# An antibody Fv against an Agrobacterium ArsR/SmtB regulator

An arginine near the end of a helix marked the binding site on the target, an ArsR/SmtB family metalloregulatory transcription factor from Agrobacterium. Its side chain offered both a positive charge for pairing and a long stem for packing. All structures and binding outcomes described here were predicted by computation, and none was measured in an assay.

Target: MLKPVDLMAAMANEHRLDILRLLLQQEINVSDLANRIGLSHSALSQHLAKLRAFNLVQTRRDAQTVYYSSRHHAARMLIDCLDAIENEPSHPIERSKLDHEVNEYALL

Starting Fv: VH: QVQLQQPGAELVQPGTSVRLSCKASGYTSTRYTFHWVKQRPGQGLEWIGEIISKTGYTNYNEKFKTKATLTVDKSSSTAYMQLSSLTSEDSAVYYCTRIPFGPPPFQYWGQGTLVTVSA VL: DIQMTQSPASLSASVGETVTITCRASGNVGNLVAWYQQKQGKSPQLLVYNANKLQDGVPSRFSGSESGTQYSLKINSLQPEDFGSYYCQHYSYTPSTFGSGTKLELK

Predicted structure:
């Protein structure tokens, strides 16, 4: 059973977020994924192993080629939320209100 | 609000090249994927290719692989598409789209650039 | 390459009517299908993504559905601003391809 904090910890990396952004939309082989992310195959493999350990991604083999994808519902919801926040124009927010809300979301 | 600025029109001669621009504004993120789409008058939409601004990785529709060259200037948030060896078949509206890092669907579209290849 | 066969090519309807536009994929594209609206002289606008998810700001009278390799866009109670061209798109594989379009005209 994957707790929310474990899901967030598994996703708490710039590369793993980008990997999930791609894999939630398309099935992609490892070489193409490495090129799109801008990582070596060995560095990508370490990130994929962590995502596999939390069942955030799945694999399919076709001969010598391994394909990755993701259909993880909660990961998609979090990615959609993060992307909406990142793309939303800045809204005027009272500083005191923002400070209280940020403290509620602070974590390790 | 996200905006993609493209010049409205380009009038060019056959056999030459043209470079189309697409300037993005209104995003707070620097992580982008730009896509380009062709629409000939009275016809449908064709995907040309994509470029990932962070890595410069390009992926092209095979039909356009020798026609189009995609580049990006990260410092100005501007994507470029060069069309080479222009013919009348290249007369079309060319749209840029920009999405957060990833593939379609296309949420944000430029206004399009009408390329007219005159005889 | 996966082709998207869109029908009908044109459709006439009155304000208040309900219309349905369809696309059939030549292979398995799952739910990775979008629908766009393009008004005369303007760029396309995203309506529906992932087959049945409504883009933010799109009126609820628009809806998408899938059945096998067939995808539908339904517009309930047409409004004057709904007339224009509509396109489906798959994005499951490269190259992504669009349907040939449907021109929705006021009867």
């Amino acid at each position: 059973m994957l707790k929310p904090v474990d899901l967030m910890a598994a996703m708490a990396n710039e590369h793993r977020l980008d990997i999930l952004r791609l894999l939630l939309q398309q099935e992609i082989n490892v070489s193409d994924l490495a090129n799109r992310i801008g990582l070596s195959h060995s560095a990508l493999s370490q990130h994929l192993a962590k995502l596999r350990a939390f069942n955030l991604v799945q694999t399919r083999r076709d001969a010598q080629t391994v394909y990755y994808s993701s259909r993880h519902h909660a990961a998609r919801m979090l990615i959609d939320c993060l992307d909406a926040i990142e793309n939303e124009p800045s809204h005027p927010i009272e500083r005191s209100k923002l400070d209280h809300e940020v403290n509620e979301y602070a974590l390790l | 609000q996200v905006q993609l600025q493209q010049p409205g029109a380009e009038l060019v001669q056959p056999g030459t090249s043209v470079r189309l621009s697409c300037k993005a504004s209104g995003y707070t993120s620097t992580r982008y994927t730009f896509h380009w789409v062709k629409q000939r008058p009275g016809q449908g939409l064709e995907w040309i290719g994509e470029i990932i601004s962070k890595t410069g990785y390009t992926n092209y529709n095979e039909k356009f692989k020798t026609k189009a060259t995609l580049t990006v200037d990260k410092s100005s948030s501007t994507a470029y598409m060069q069309l080479s060896s222009l013919t009348s078949e290249d007369s079309a509206v060319y749209y840029c789209t920009r999405i957060p890092f990833g593939p379609p669907p296309f949420q944000y579209w430029g206004q399009g650039t009408l390329v007219t290849v005159s005889a | 390459d996966i082709q998207m066969t869109q029908s009908p090519a044109s459709l006439s309807a009155s304000v208040g009517e309900t219309v349905t536009i369809t696309c059939r994929a030549s292979g398995n594209v799952g739910n990775l299908v979008a629908w766009y609206q393009q008004k005369q002289g303007k760029s396309p606008q995203l309506l529906v993504y992932n087959a049945n998810k409504l883009q933010d700001g799109v009126p609820s009278r628009f809806s998408g559905s899938e059945s096998g390799t067939q995808y539908s866009l339904k517009i309930n109670s047409l409004q004057p601003e709904d007339f224009g061209s509509y396109y489906c798109q798959h994005y499951s594989y490269t190259p992504s391809t669009f349907g040939s379009g449907t021109k929705l005209e006021l009867k």

Numbering is sequential along each chain. Binder residues carry a VH or VL label, and unlabelled residues belong to the target.

In the starting model, that arginine, Arg36, formed a salt bridge with VH Glu50 and packed against VH Ile52, VH Tyr57 and VH Phe101. Nearby, VH Arg31 paired with Asp18, and VH Lys54 with Glu14 and Asp18. Each mutant was built from and compared with the current lead, initially this Fv.

## CDR-H3 and the helical face

VH F101K ranked worse than the starting Fv. The phenylalanine, in CDR-H3, had lain against Asp18, Leu22, Arg36 and Ile37, whereas the lysine mutant could not be placed reliably. A flexible, charged chain was probably a poor match for this partly hydrophobic patch.

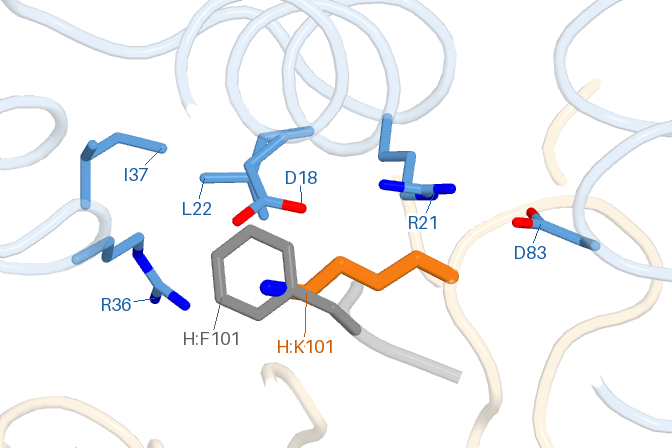
VH F101K overlaid on the earlier pose near Asp18, Leu22, Arg36 and Ile37, with the old side chain gray, the new one orange and target residues blue. Each close-up shows one of several predicted models, with close polar atoms joined by dashes; the text follows the consensus of the predictions, so the two can differ.

The double mutant VH F101L/VL S92D was also expected to be a weaker binder, and its pose was uncertain. Leucine kept the hydrophobic character but lacked the broad ring, while aspartate added charge where the CDR-L3 serine had grazed Gln26. Either substitution could have been responsible.

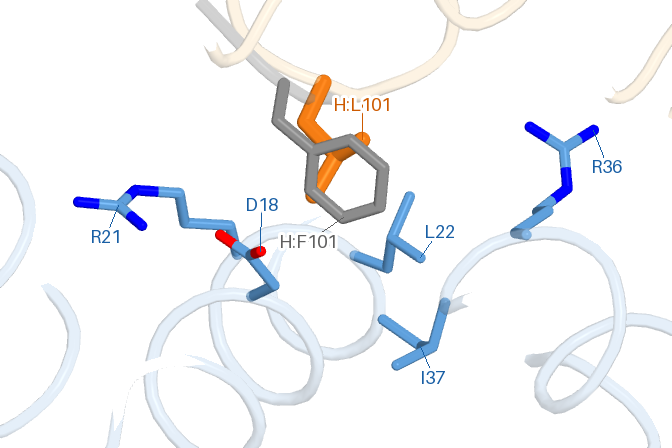
VH F101L with Asp18, Arg21, Leu22, Arg36 and Ile37.

## CDR-H1 and its surroundings

VH S29F left the ranking essentially unchanged and was not retained. The serine had made no lasting contact, and the mutant gave no dependable pose in which to judge the added ring.

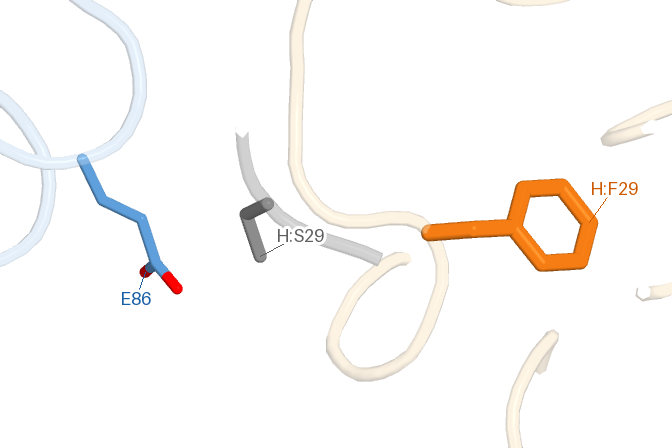
VH S29F overlaid on the earlier pose near Glu86.

With VH T28I/I99T, the modelled interface improved, and this mutant became the current lead. VH Thr28 had only brushed Glu86, and neither new residue touched the target consistently, so direct contacts did not explain the gain. In this model, VH Arg31 paired with Glu86, and VH Phe101 rested on Asp18, Arg21 and Leu22.

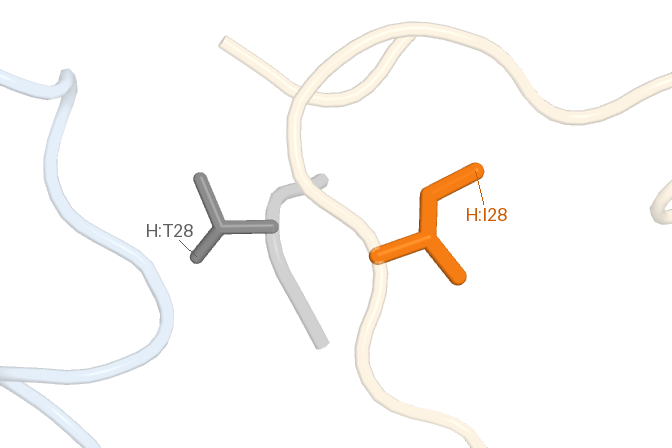
VH T28I with the old binder overlaid on the new pose and no target residue near enough to draw.

VH R31K was expected to reduce affinity. Besides bridging to Glu86, the arginine had packed against Arg21 despite their like charges. Lysine preserved the charge but not the flat guanidinium group, which may have mattered in this arrangement, although no reliable pose was available to check.

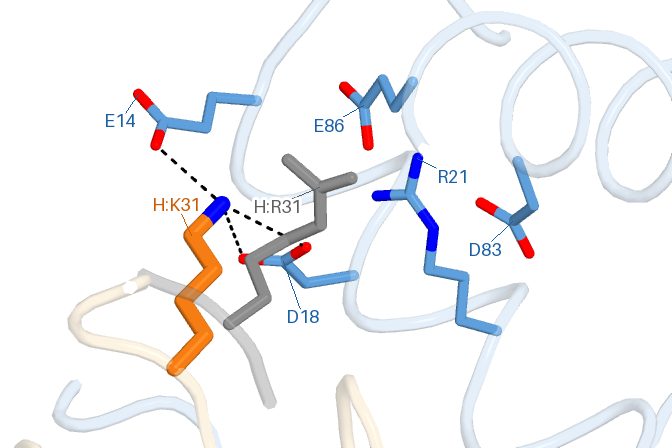
VH R31K among Glu14, Asp18, Arg21 and Glu86.

## The CDR3 loops and the charged rim

VL T94R was predicted to be severely damaging. The CDR-L3 threonine had no stable target partner and the mutant's placement was unresolved, leaving the contacts unable to account for the loss.

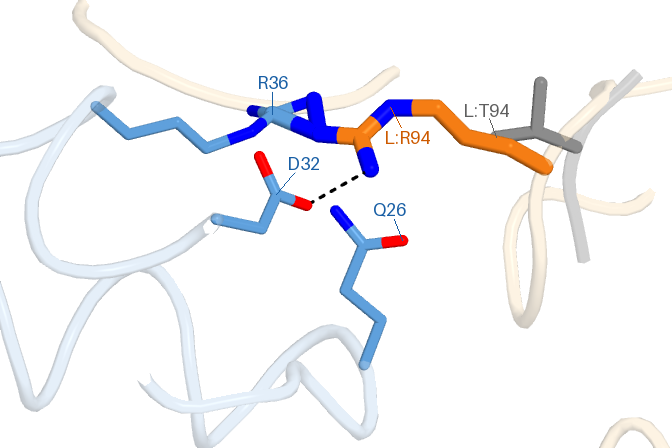
VL T94R near Gln26, Asp32 and Arg36.

VH P100R/VL T94R likewise ranked far worse, without a trustworthy pose. The CDR-H3 proline had made only glancing contact with Asn87. Since VL T94R alone had caused a large drop, this mutant revealed little about VH Arg100.

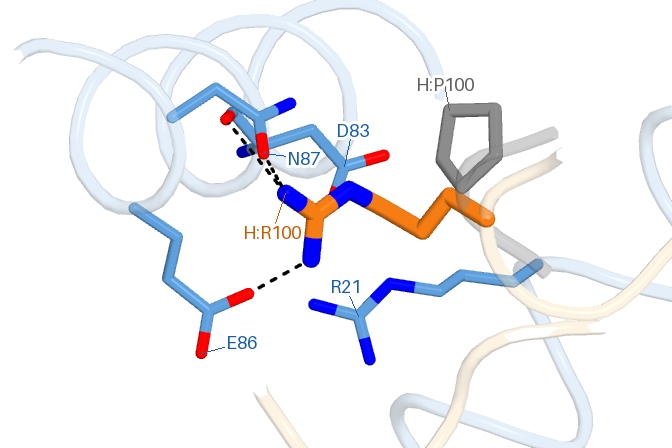
VH P100R with Arg21, Asp83, Glu86 and Asn87.

The modelled interface deteriorated sharply for VH R31K/VH P100R/VL S92D. This combination replaced the arginine that paired with Glu86, removed a rigid proline near Asn87 and added an acid at a position without steady contacts. No clear binding mode emerged, and the individual effects could not be separated.

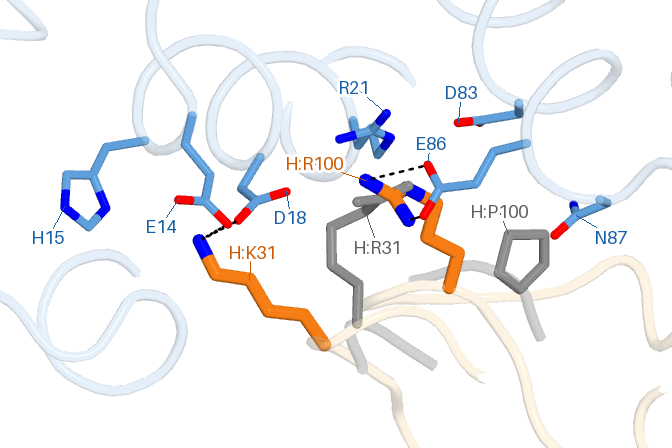
VH R31K/P100R with Asp18, Arg21, Asp83, Glu86 and Asn87.

VH R31K/T33V/P100R was predicted to be tolerated, ranking about level with the current lead without replacing it. In a shifted pose, VH Lys31 packed and formed a salt bridge with Glu14 instead of Glu86, while VH Arg100 just reached Glu86. VH position 33 remained out of steady contact, and VH Lys54 lost its bridge to Asp18. The new and lost charge pairs may have roughly cancelled.

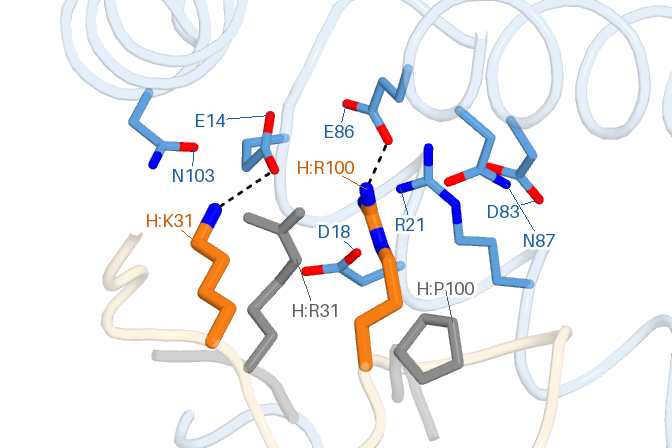
VH R31K/P100R with Glu14, Asp18, Arg21, Glu86 and Asn87.

## Around Arg36 and the neighbouring helix

VH Y57M was expected to be a much weaker binder. The CDR-H2 tyrosine had packed against Asn35 and Arg36, and the methionine mutant lacked a well-defined pose. An aromatic ring can lie flat along an arginine, a fit that a narrow, flexible chain probably could not reproduce.

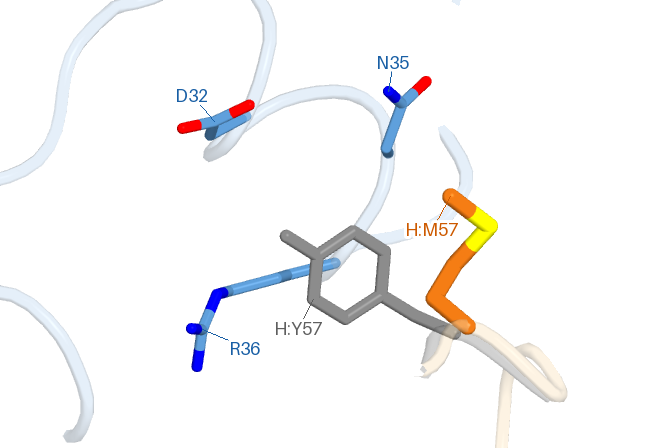
VH Y57M overlaid on the earlier pose beside Asp32, Asn35 and Arg36.

VH T55S/T99I/F106K, which restored the original VH Ile99, made little difference to the ranking and was set aside. VH Thr55 had skimmed Asn35 through Gly38, whereas serine hydrogen-bonded to the Asn35 backbone. VH Ile99 lightly touched Gln25, and VH position 106 stayed without a steady partner. As the pose moved, the backbones of VH Pro100 and VH Gly102 bonded to Gln25, and VH Pro103 exchanged Gln25 for Leu24. These new hydrogen bonds brought no net predicted benefit.

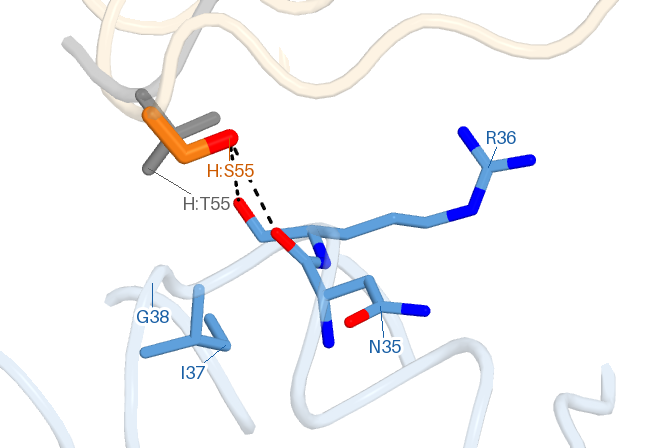
VH T55S beside Asn35, Arg36, Ile37 and Gly38.

VH F101Y/G102I was predicted to be highly damaging, and the mutant could not be positioned with confidence. It added a hydroxyl to the ring lying on Asp18, Arg21 and Leu22, and a branched side chain where glycine had barely reached Leu22. Crowding or an altered loop shape was plausible, but neither substitution was isolated.

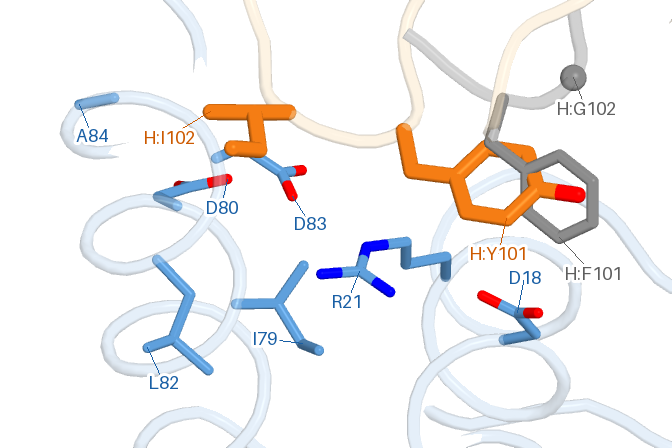
VH F101Y/G102I overlaid on the earlier pose near Asp18, Arg21 and Asp83.

VH R31K/VH T55N/VL P95S was expected to enhance affinity greatly and became the current lead. In place of the threonine's faint contacts, VH Asn55 hydrogen-bonded to the backbone of both Asn35 and Arg36. An amide suits such a helix end, where backbone carbonyls often lack partners. VH Lys31 remained near the like charge of Arg21 without the Glu86 bridge, and VL position 95 made no steady contact before or after.

The pose also shifted, with VH Phe101 losing its packing on Arg21. VL Tyr93 now packed on Leu22, hydrogen-bonded to that residue's backbone and used its own backbone to bond with Gln26. These contacts and those of VH Asn55 plausibly underlay the gain, though no single substitution could be credited.

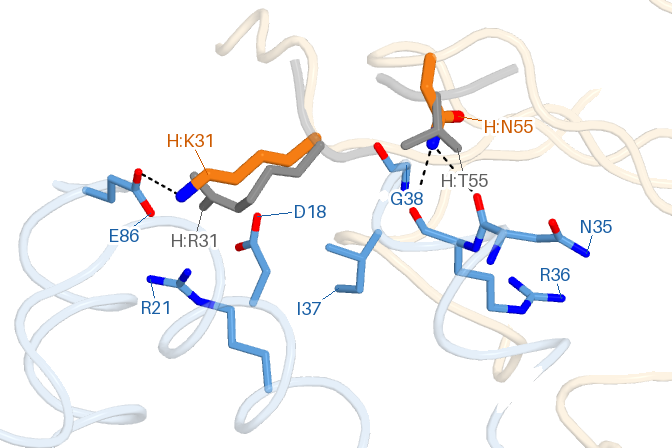
VH R31K/T55N with Asp18, Arg21, Asn35, Arg36 and Glu86.

## The Gln26 loop and its flanking helices

VH P103H was predicted to be advantageous and was carried into the current lead. Proline had grazed Gln26, and histidine lightly touched both Gln25 and Gln26. A polar ring may have suited these amides, or the loop may have relaxed without the proline, but such faint contacts did not settle the cause.

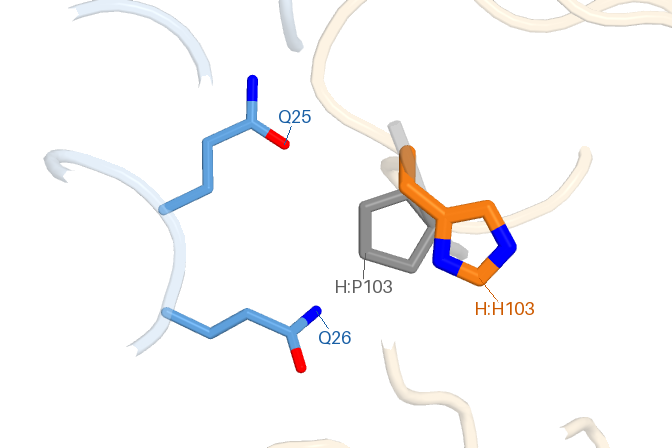
VH P103H next to Gln25 and Gln26.

VH P100R/VL S92D/VL T94R ranked about the same as the current lead and was not adopted. VH Pro100 had packed on Pro89 and Ser90, whereas arginine formed salt bridges with Asp83 and Glu86, close to the positive Arg21. VL positions 92 and 94 kept their marginal contacts with Gln26 and Asp32, respectively. VL Tyr93 gave up Leu22 for a hydrogen bond to Asn29 and packing on Asp32, so gains and losses may have balanced. The earlier penalty for VL T94R evidently depended on context.

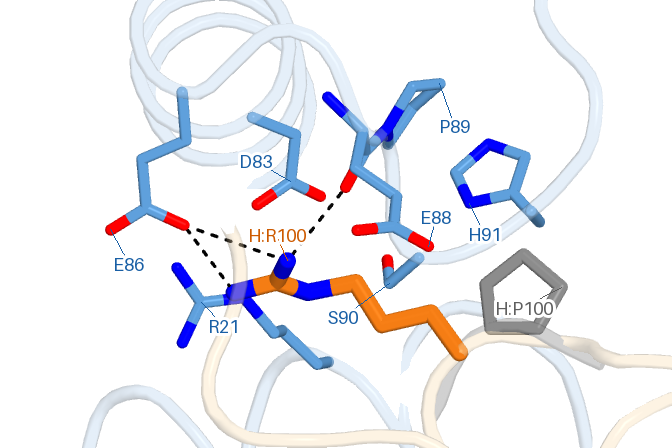
VH P100R with Arg21, Asp83, Glu86, Pro89 and Ser90.

VH E50D/Y57L ranked far worse. The shorter VH Asp50 still paired with Arg36, but VH Leu57 only skimmed Asn35, Arg36 and Gly38. The pose shifted, and although VH Lys31 gained a bridge to Asp18, VH Asn55 lost both hydrogen bonds and VL Tyr93 its packing on Arg36. Together with the Y57M result, this pointed to loss of the ring, without excluding a cost from the shorter acid.

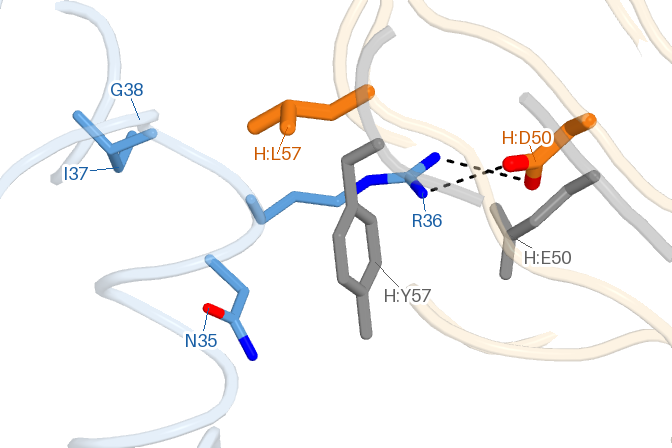
VH E50D/Y57L with Asn35, Arg36, Ile37 and Gly38.

## The interface as a whole

The best design combined VH T28I/R31K/T55N/I99T/P103H with VL P95S. It ranked far better than the starting Fv, and its interface was modelled with moderate confidence.

Final Fv: VH: QVQLQQPGAELVQPGTSVRLSCKASGYISTKYTFHWVKQRPGQGLEWIGEIISKNGYTNYNEKFKTKATLTVDKSSSTAYMQLSSLTSEDSAVYYCTRTPFGHPPFQYWGQGTLVTVSA VL: DIQMTQSPASLSASVGETVTITCRASGNVGNLVAWYQQKQGKSPQLLVYNANKLQDGVPSRFSGSESGTQYSLKINSLQPEDFGSYYCQHYSYTSSTFGSGTKLELK

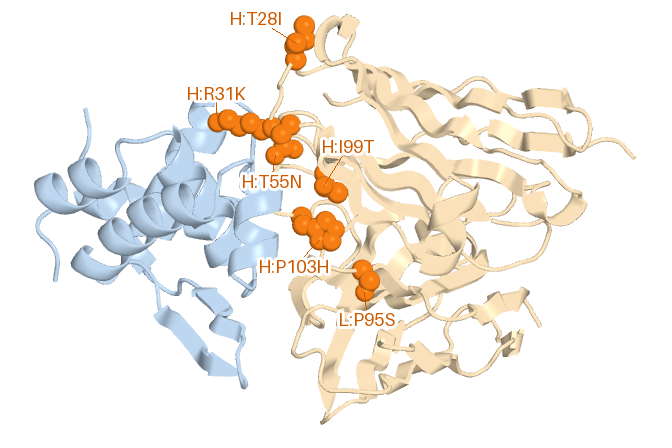
The final complex, with the target pale blue, the binder pale orange and side chains differing from the start as orange spheres.

The predictions favored surrounding Arg36 with an acid at VH 50, a hydrophobic side chain at VH 52 and tyrosines at VH 57 and VL 93, the latter also reaching Leu22 and Gln26. The best model placed an amide at VH 55 against the backbone at the helix end, phenylalanine at VH 101 over Leu22 and Ile37, and lysine at VH 54 opposite Asp18. Histidine was preferred to proline at VH 103, while VH Pro100, VH Pro104 and VL Tyr49 covered the loop from Pro89 to Pro92.

The models argued against giving up the ring at VH 57 or VH 101, and against enlarging VH 101 and VH 102 together. Basic substitutions at VH 31, VH 100 and VL 94 depended on their context, and new salt bridges brought no predicted advantage when existing packing or hydrogen bonds were lost alongside them.